# Design review: a nanobody against ferrous iron transport protein A

The target is ferrous iron transport protein A from Acetobacteraceae, or possibly one domain of it.

Target sequence: MRLTQLSVASHSVIDHIEPLGPDDVIARRLGELGFVPGEPVRMIAHGPLGGDPVAVEIGFTRFALRQAEADRVILRSDPGERLAAE

Starting nanobody: EVQLLESGGGEVQPGGSLRLSCAASGFIISRHAMSWYRQAPGKQREWVSTILVDGSTLYAESVKGRFTISRDNAKNTLYLQMSSLRAEDTAVYYCAKARYDDGLITVIMDDGYWGQGTLVTVKP

In silico complex, binder last:
């Protein structure tokens, strides 16, 4: 599940950052800002037109992300999804 | 020196409207994400709204559809138009400048520059 799919007021845990290509400066910057595996994240707002931008919260810090920036963020398992390797 | 001066607060009936202003000096507001926050007595400060460098806007769910953030770059002034006001909107409202401002990734909540606040009281 991508961060852009998270409903307002819902929270999840970051699995990884998926770069759009080699040397993706935005992907690196996200990691530097705390978008790292295992980090809890909460969706706090969707923008008025098509959910762009979004506001998300990690710890006590809030970020405004464009759709392309947020699409790089992959969340751990959807609610109810189970891995066979359990 | 960075300064933010809020004004336009006052007492209003439920359902009423107010427009808050935030005069900025020491920086150019159009080059930064700008936010409004509020703090009710005995509560923690709450994020209300942000306008990004490209002009796109974000609102907390509690105010969405009732509040509109805007700016006048010629006057270096940020605005918050509030309508359909409720008792729970009673708070001191603060204008804030985002610390990280490259237009692509913005830190909204920051311990950077805050104004003095302007009091909005919505009568019960």
């Amino acid at each position: 599940m991508r961060l852009t799919q998270l409903s307002v007021a819902s929270h999840s845990v970051i699995d990884h950052i998926e770069p759009l290509g080699p040397d993706d400066v935005i992907a690196r910057r996200l990691g530097e800002l705390g978008f790292v595996p295992g980090e809890p994240v909460r969706m706090i707002a969707h923008g008025p037109l098509g959910g762009d931008p979004v506001a998300v919260e990690i710890g006590f810090t809030r970020f405004a992300l464009r759709q392309a920036e947020a699409d790089r963020v992959i969340l751990r398992s959807d609610p109810g999804e189970r891995l066979a390797a359990e | 020196e960075v300064q933010l001066l809020e004004s336009g607060g006052g007492e209003v009936q439920p359902g009423g409207s107010l427009r808050l202003s935030c005069a900025a000096s020491g920086f150019i507001i159009s080059r930064h994400a700008m936010s409004w926050y509020r703090q009710a007595p005995g509560k923690q400060r709450e994020w209300v709204s942000t306008i990004l460098v490209d002009g796109s806007t974000l609102y907390a769910e509690s105010v969405k559809g009732r509040f509109t953030i805007s700016r006048d770059n010629a006057k270096n002034t940020l605005y918050l138009q509030m309508s359909s006001l409720r008792a729970e909107d009673t708070a001191v409202y603060y204008c804030a400048k985002a610390r990280y401002d490259d237009g692509l990734i913005t830190v909204i909540m920051d311990d950077g520059y805050w104004g003095q606040g302007t009091l909005v009281t919505v009568k019960p």

The site centres on the target's Thr61–Leu65 strand, which pairs with the binder's CDR3 backbone. CDR3 also meets a helix bearing Ile26, Arg29, Leu30 and Leu33, while CDR2 covers a patch formed by Ala45, Pro53, Val54 and Ala55 and reaches Arg66.

All structures and binding outcomes here are computed, not measured. Each candidate is made from, and compared with, the incumbent, the best design so far.

## 1. D54F + Y59W + T106S

Predicted binding is reduced, and the starting design stays. No reliable pose emerges, so the cause is inferred: binder Phe54 cannot keep the aspartate's salt bridge to target Arg66, and Ser106 may hold the strand against target Ala64 less well than β-branched threonine.

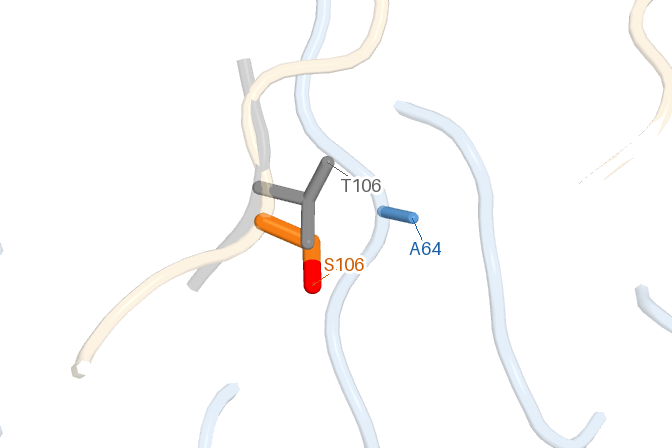
T106S beside target Ala64, with the old side chain gray, the new one orange and target residues blue. Each close-up shows one of several predicted models, with close polar atoms joined by dashes; the discussion ignores those that don't recur across predictions.

## 2. S56G + T57I + I108R

Predicted binding is essentially unchanged, so nothing carries forward. Binder Arg108 touches target Thr61, giving up isoleucine's backbone hydrogen bond to Arg62 and its packing along Arg62–Ala64. Binder Ile105 also loses contact with the helix. The contacts do not explain why these losses cost so little.

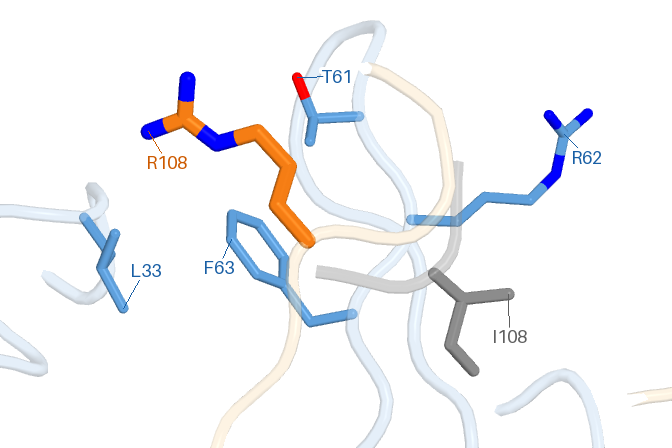
I108R near target Thr61, Arg62 and Phe63, with the old binder laid onto the new pose.

## 3. Y59R + I105W

Computed binding holds about level, and the incumbent remains. Binder Trp105 keeps isoleucine's contacts with target Arg29, Leu33 and Leu65 and trades Leu30 for Phe63, suggesting that this largely hydrophobic pocket accepts extra bulk. Binder position 59 only grazes target Ala45 with either side chain.

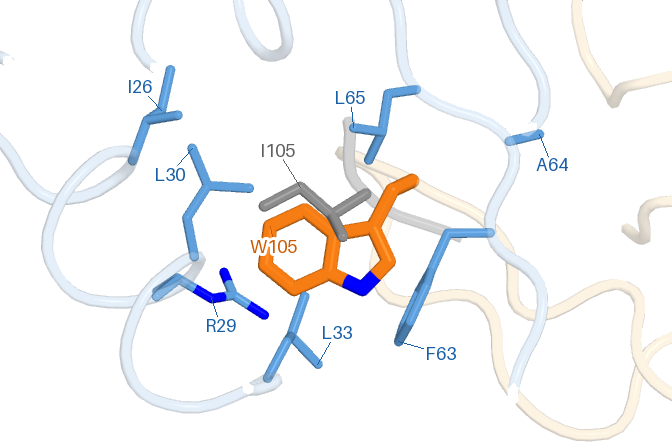
I105W among target Arg29, Leu30, Leu33, Phe63 and Leu65.

## 4. L52I + L104F + M109L

This candidate leaves predicted binding about the same and is not adopted. Binder Phe104 keeps target Ile26 and adds Glu69, whereas Ile52 keeps target Pro53 but loses Ala64. Binder position 109 stays peripheral. Small gains and losses may cancel.

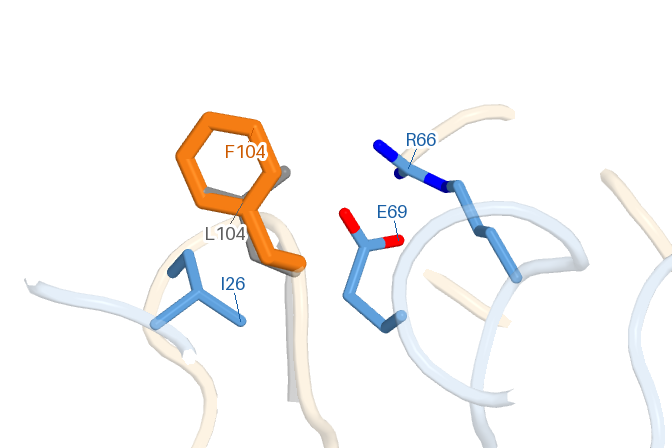
L104F beside target Ile26, Arg66 and Glu69.

## 5. L58H + T106N + I108T

Computed binding goes down sharply, and no dependable complex is modelled. In the incumbent, Leu58 covers the target's Ala45–Pro53 patch and Ile108 lies along its Arg62–Ala64 stretch. More polar replacements probably weaken both nonpolar contacts, and asparagine at binder position 106 is less suited to a strand.

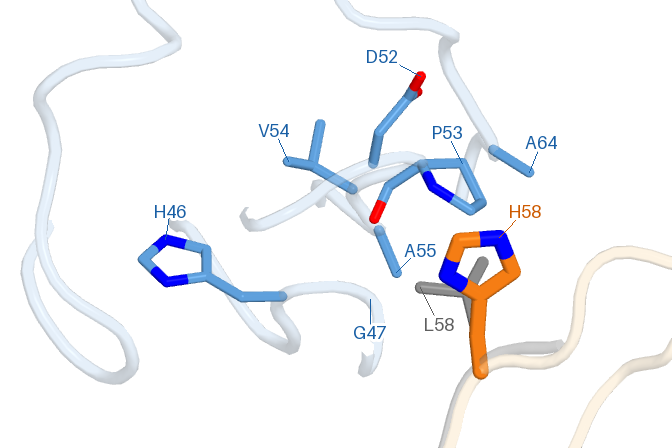
L58H near target Pro53, Val54 and Ala55, with the variant laid onto the earlier pose.

## 6. L52F + S56R + D102N

Predicted binding is reduced, with no trustworthy pose to inspect. Neutral Asn102 cannot reproduce the binder's salt bridge to target Arg29. Binder Leu52 and Ser56 both rest against target Pro53, so enlarging them together may also crowd that loop.

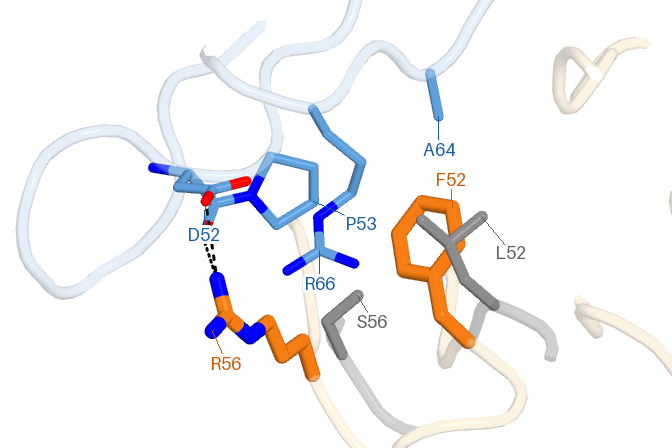
S56R and L52F near target Asp52, Pro53, Ala64 and Arg66.

## 7. L104N + T106V

Predicted binding is improved, and this candidate becomes the incumbent. Binder Asn104 retains leucine's contact with target Ile26 and adds Glu69, a plausible partner for an amide. Val106 keeps the binder's backbone hydrogen bond to target Ala64, with threonine's branched shape but no hydroxyl.

Elsewhere, binder Tyr100 gains target Leu33 and binder Val107 gains target Thr61, although CDR2 and the framework shed some packing. Neither substitution can be credited alone.

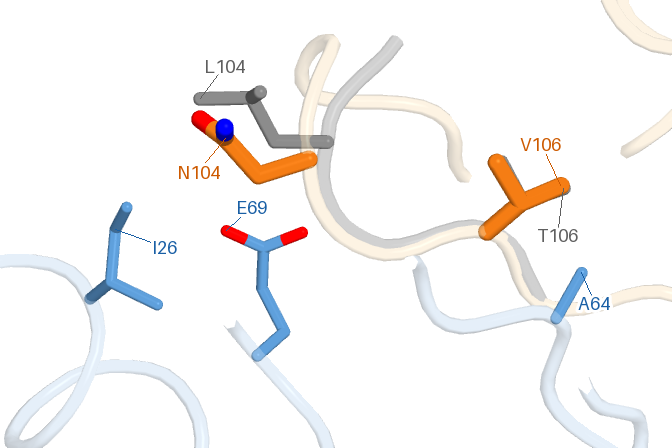
L104N and T106V with target Ile26, Ala64 and Glu69.

## 8. D54Y + L58I + M109E

Computed binding goes up, and all three substitutions carry forward. Binder Ile58 keeps target Ala45, Pro53 and Val54 and adds His46 and Ala55, suggesting that its branching fits the patch better. Binder Glu109 forms a salt bridge with target Arg62, which methionine could not. Tyr54 exchanges the binder's salt bridge to target Arg66 for packing, so that charge pair appears dispensable here.

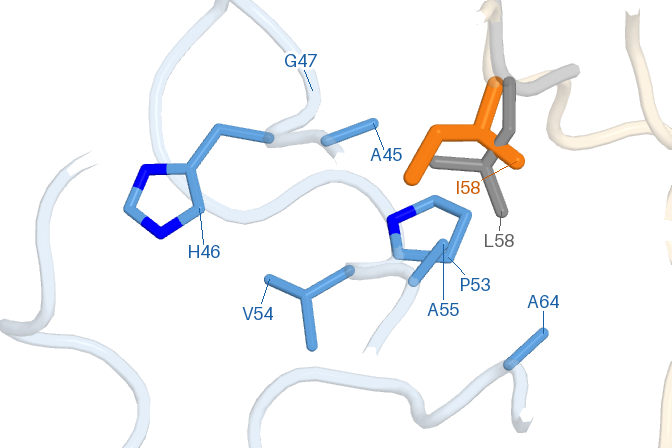
L58I against target Ala45, His46, Pro53, Val54 and Ala55.

## 9. Y54Q + I58Q + E109D

Predicted binding is greatly reduced, and the pose becomes uncertain. The glutamines remove the binder's aromatic ring from target Arg66 and put a polar amide on the Ala45–Pro53 patch. Binder Asp109 keeps the negative charge but may be too short to pair well with target Arg62.

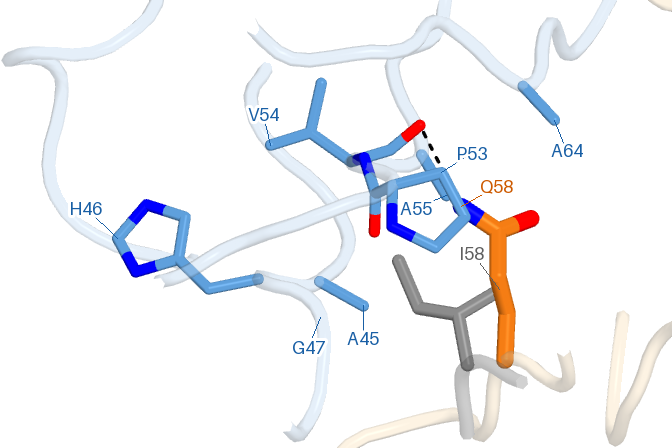
I58Q beside target Ala45, Pro53, Val54 and Ala55.

## 10. I58S + I105D + E109Y

Computed binding drops steeply, leaving no credible pose. Binder Asp105 would bury a charge among target Leu30, Leu33 and Leu65, which is probably costly. Ser58 offers the binder much less packing surface than isoleucine, and Tyr109 cannot form the salt bridge to target Arg62.

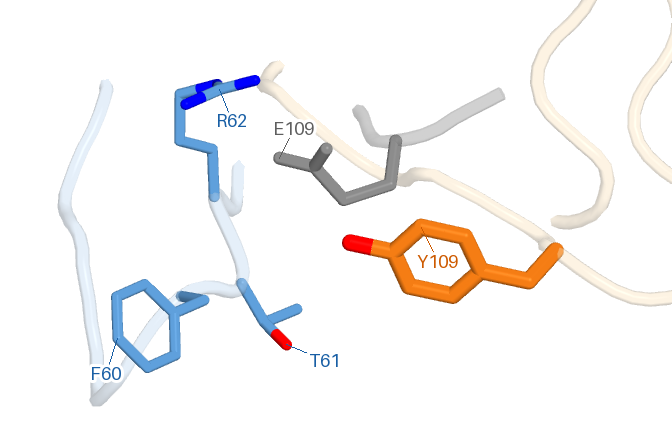
E109Y near target Phe60, Thr61 and Arg62, with the variant placed on the earlier pose.

## 11. S56Y + V106L + I108F

The result is a large reduction in predicted binding, without a reliable structure. All three side chains grow. Binder Val106 and Ile108 make backbone hydrogen bonds to target Ala64 and Arg62, respectively, so added bulk may push the paired strands apart. Binder Tyr56 could also crowd target Pro53.

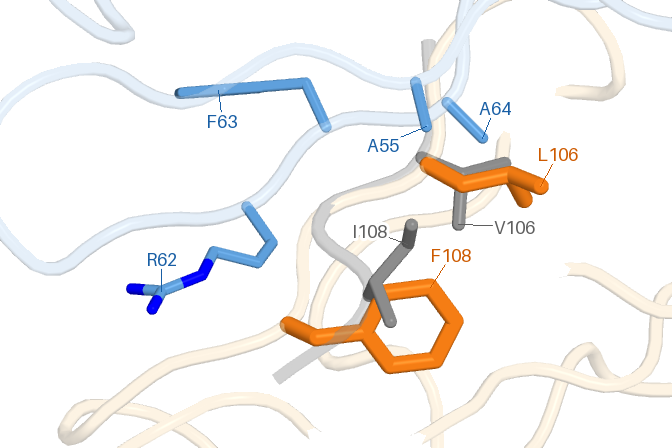
I108F and V106L beside target Ala55, Arg62, Phe63 and Ala64.

## 12. Y100D + N104F + I108L

Computed binding goes down by a wide margin. Binder Asp100 gains a salt bridge to target Arg29 but loses tyrosine's packing on Arg29 and Leu33. Binder Phe104 lacks the hydrogen bond that the incumbent's asparagine now makes to target Glu69. Leu108 preserves all of isoleucine's contacts, which points to the other two substitutions as likelier causes.

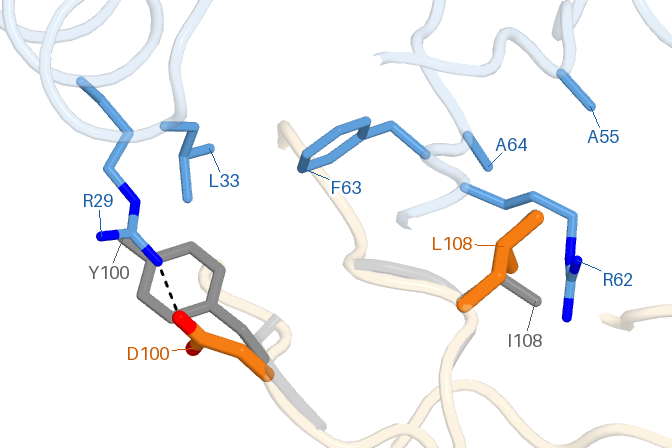
I108L and Y100D with target Arg29, Leu33, Arg62 and Phe63.

## 13. I58F + Y100R + N104L

Predicted binding is strongly reduced, and the complex cannot be modelled with confidence. Binder Arg100 would face a like charge in target Arg29, and Leu104 has no side-chain donor for target Glu69. Binder Phe58, though hydrophobic, may be too large for its patch.

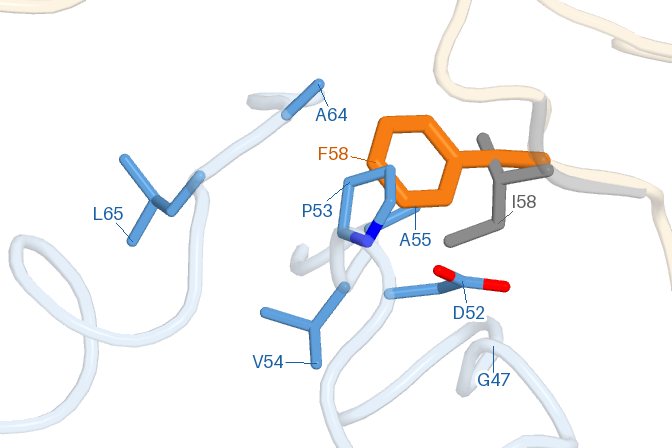
I58F near target Pro53, Val54, Ala55 and Ala64, with the variant overlaid on the earlier pose.

## 14. I58F + I105Q + V106Y

Computed binding falls far below the incumbent's, with no settled pose. Besides the possible crowding by binder Phe58, Gln105 brings a polar group to the target's leucine-lined pocket. Tyr106 puts a large ring where the binder's strand pairs with target Ala64. Any of these could contribute.

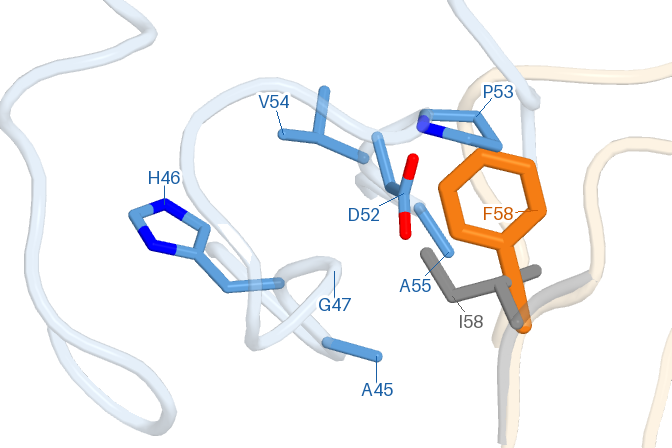
I58F near target Ala45, His46, Gly47 and Pro53, with the variant laid onto the earlier pose.

## 15. S56G + A98H + I108L

Predicted binding is improved, making this the new incumbent. Binder Leu108 keeps the backbone bond to target Arg62 and the packing along that strand, while His98, like the alanine before it, makes no lasting target contact. Binder Gly56 largely releases target Pro53.

Glycine may let CDR2 resettle: binder Tyr54 gains hydrogen bonds to target Asp52, and binder Leu52 now meets target Arg66. Some packing on the helix is lost, however, and no substitution is isolated as the cause.

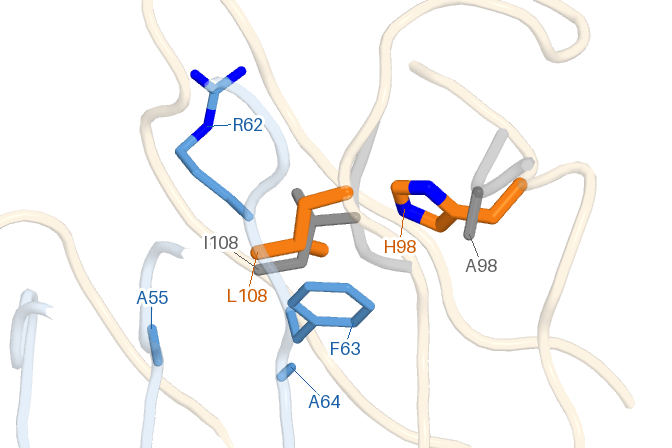
I108L and A98H with target Ala55, Arg62, Phe63 and Ala64.

## 16. N104K + V107Q + E109Y

Computed binding goes down heavily, no convincing pose is found, and the incumbent stands. Its Asn104 now lies against target Arg66 and Glu69, with a backbone bond to Arg66. Lysine might pair with the glutamate but could be repelled by the arginine. Binder Gln107 replaces a hydrophobic partner of target Phe63, and Tyr109 adds bulk beside target Thr61.

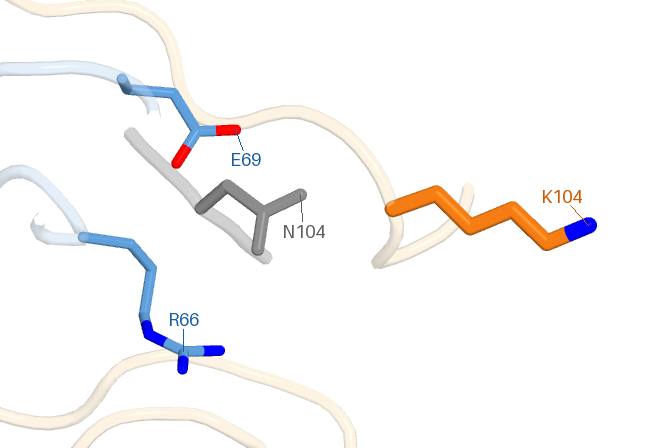
N104K beside target Arg66 and Glu69, with the variant placed on the earlier pose.

## The resulting design

Candidate 15 is the best overall, with predicted binding greatly improved over the start and a confidently modelled interface. It carries D54Y + S56G + L58I + A98H + L104N + T106V + I108L + M109E.

Final sequence: EVQLLESGGGEVQPGGSLRLSCAASGFIISRHAMSWYRQAPGKQREWVSTILVYGGTIYAESVKGRFTISRDNAKNTLYLQMSSLRAEDTAVYYCAKHRYDDGNIVVLEDDGYWGQGTLVTVKP

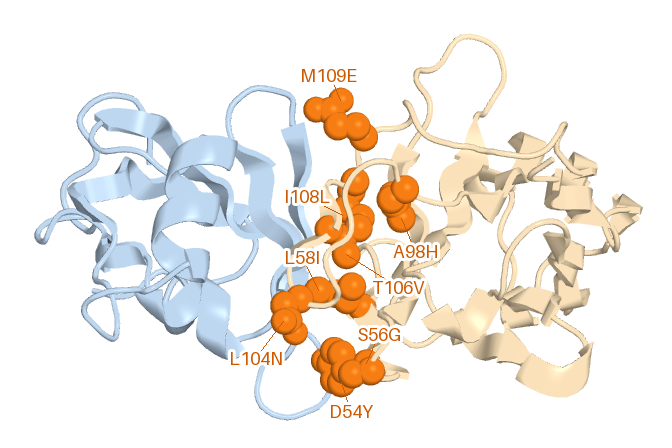
The whole final complex, with the target pale blue, the binder pale orange and side chains that differ from the start as orange spheres.

## What this target wants from a binder

Substitutions always come in groups here, so preferences at single positions are inferences.

The predictions favor a CDR3 strand whose positions 106 and 108 pair with the backbone of target Ala64 and Arg62. On the binder, that means valine at 106 and 107 and leucine or isoleucine at 108. Position 105 suits a hydrophobic residue for the target's leucine pocket, with tryptophan tolerated in place of isoleucine. In CDR2, position 58 suits a medium aliphatic side chain: every candidate with histidine, glutamine, serine or phenylalanine there has much lower predicted binding.

Around this core, the predictions favor binder Tyr100 and Asp102 at target Arg29, binder Asn104 near target Glu69, and binder Tyr54 at target Asp52 and Arg66. A small residue at binder position 56 and glutamate at 109 also fit, although the latter's salt bridge is absent from the final model.

The changes to avoid in the binder appear to be polar or charged residues at 58 and 105, aromatic rings at 106, 108 and 109, and a charge in place of Tyr100, even one that makes a salt bridge.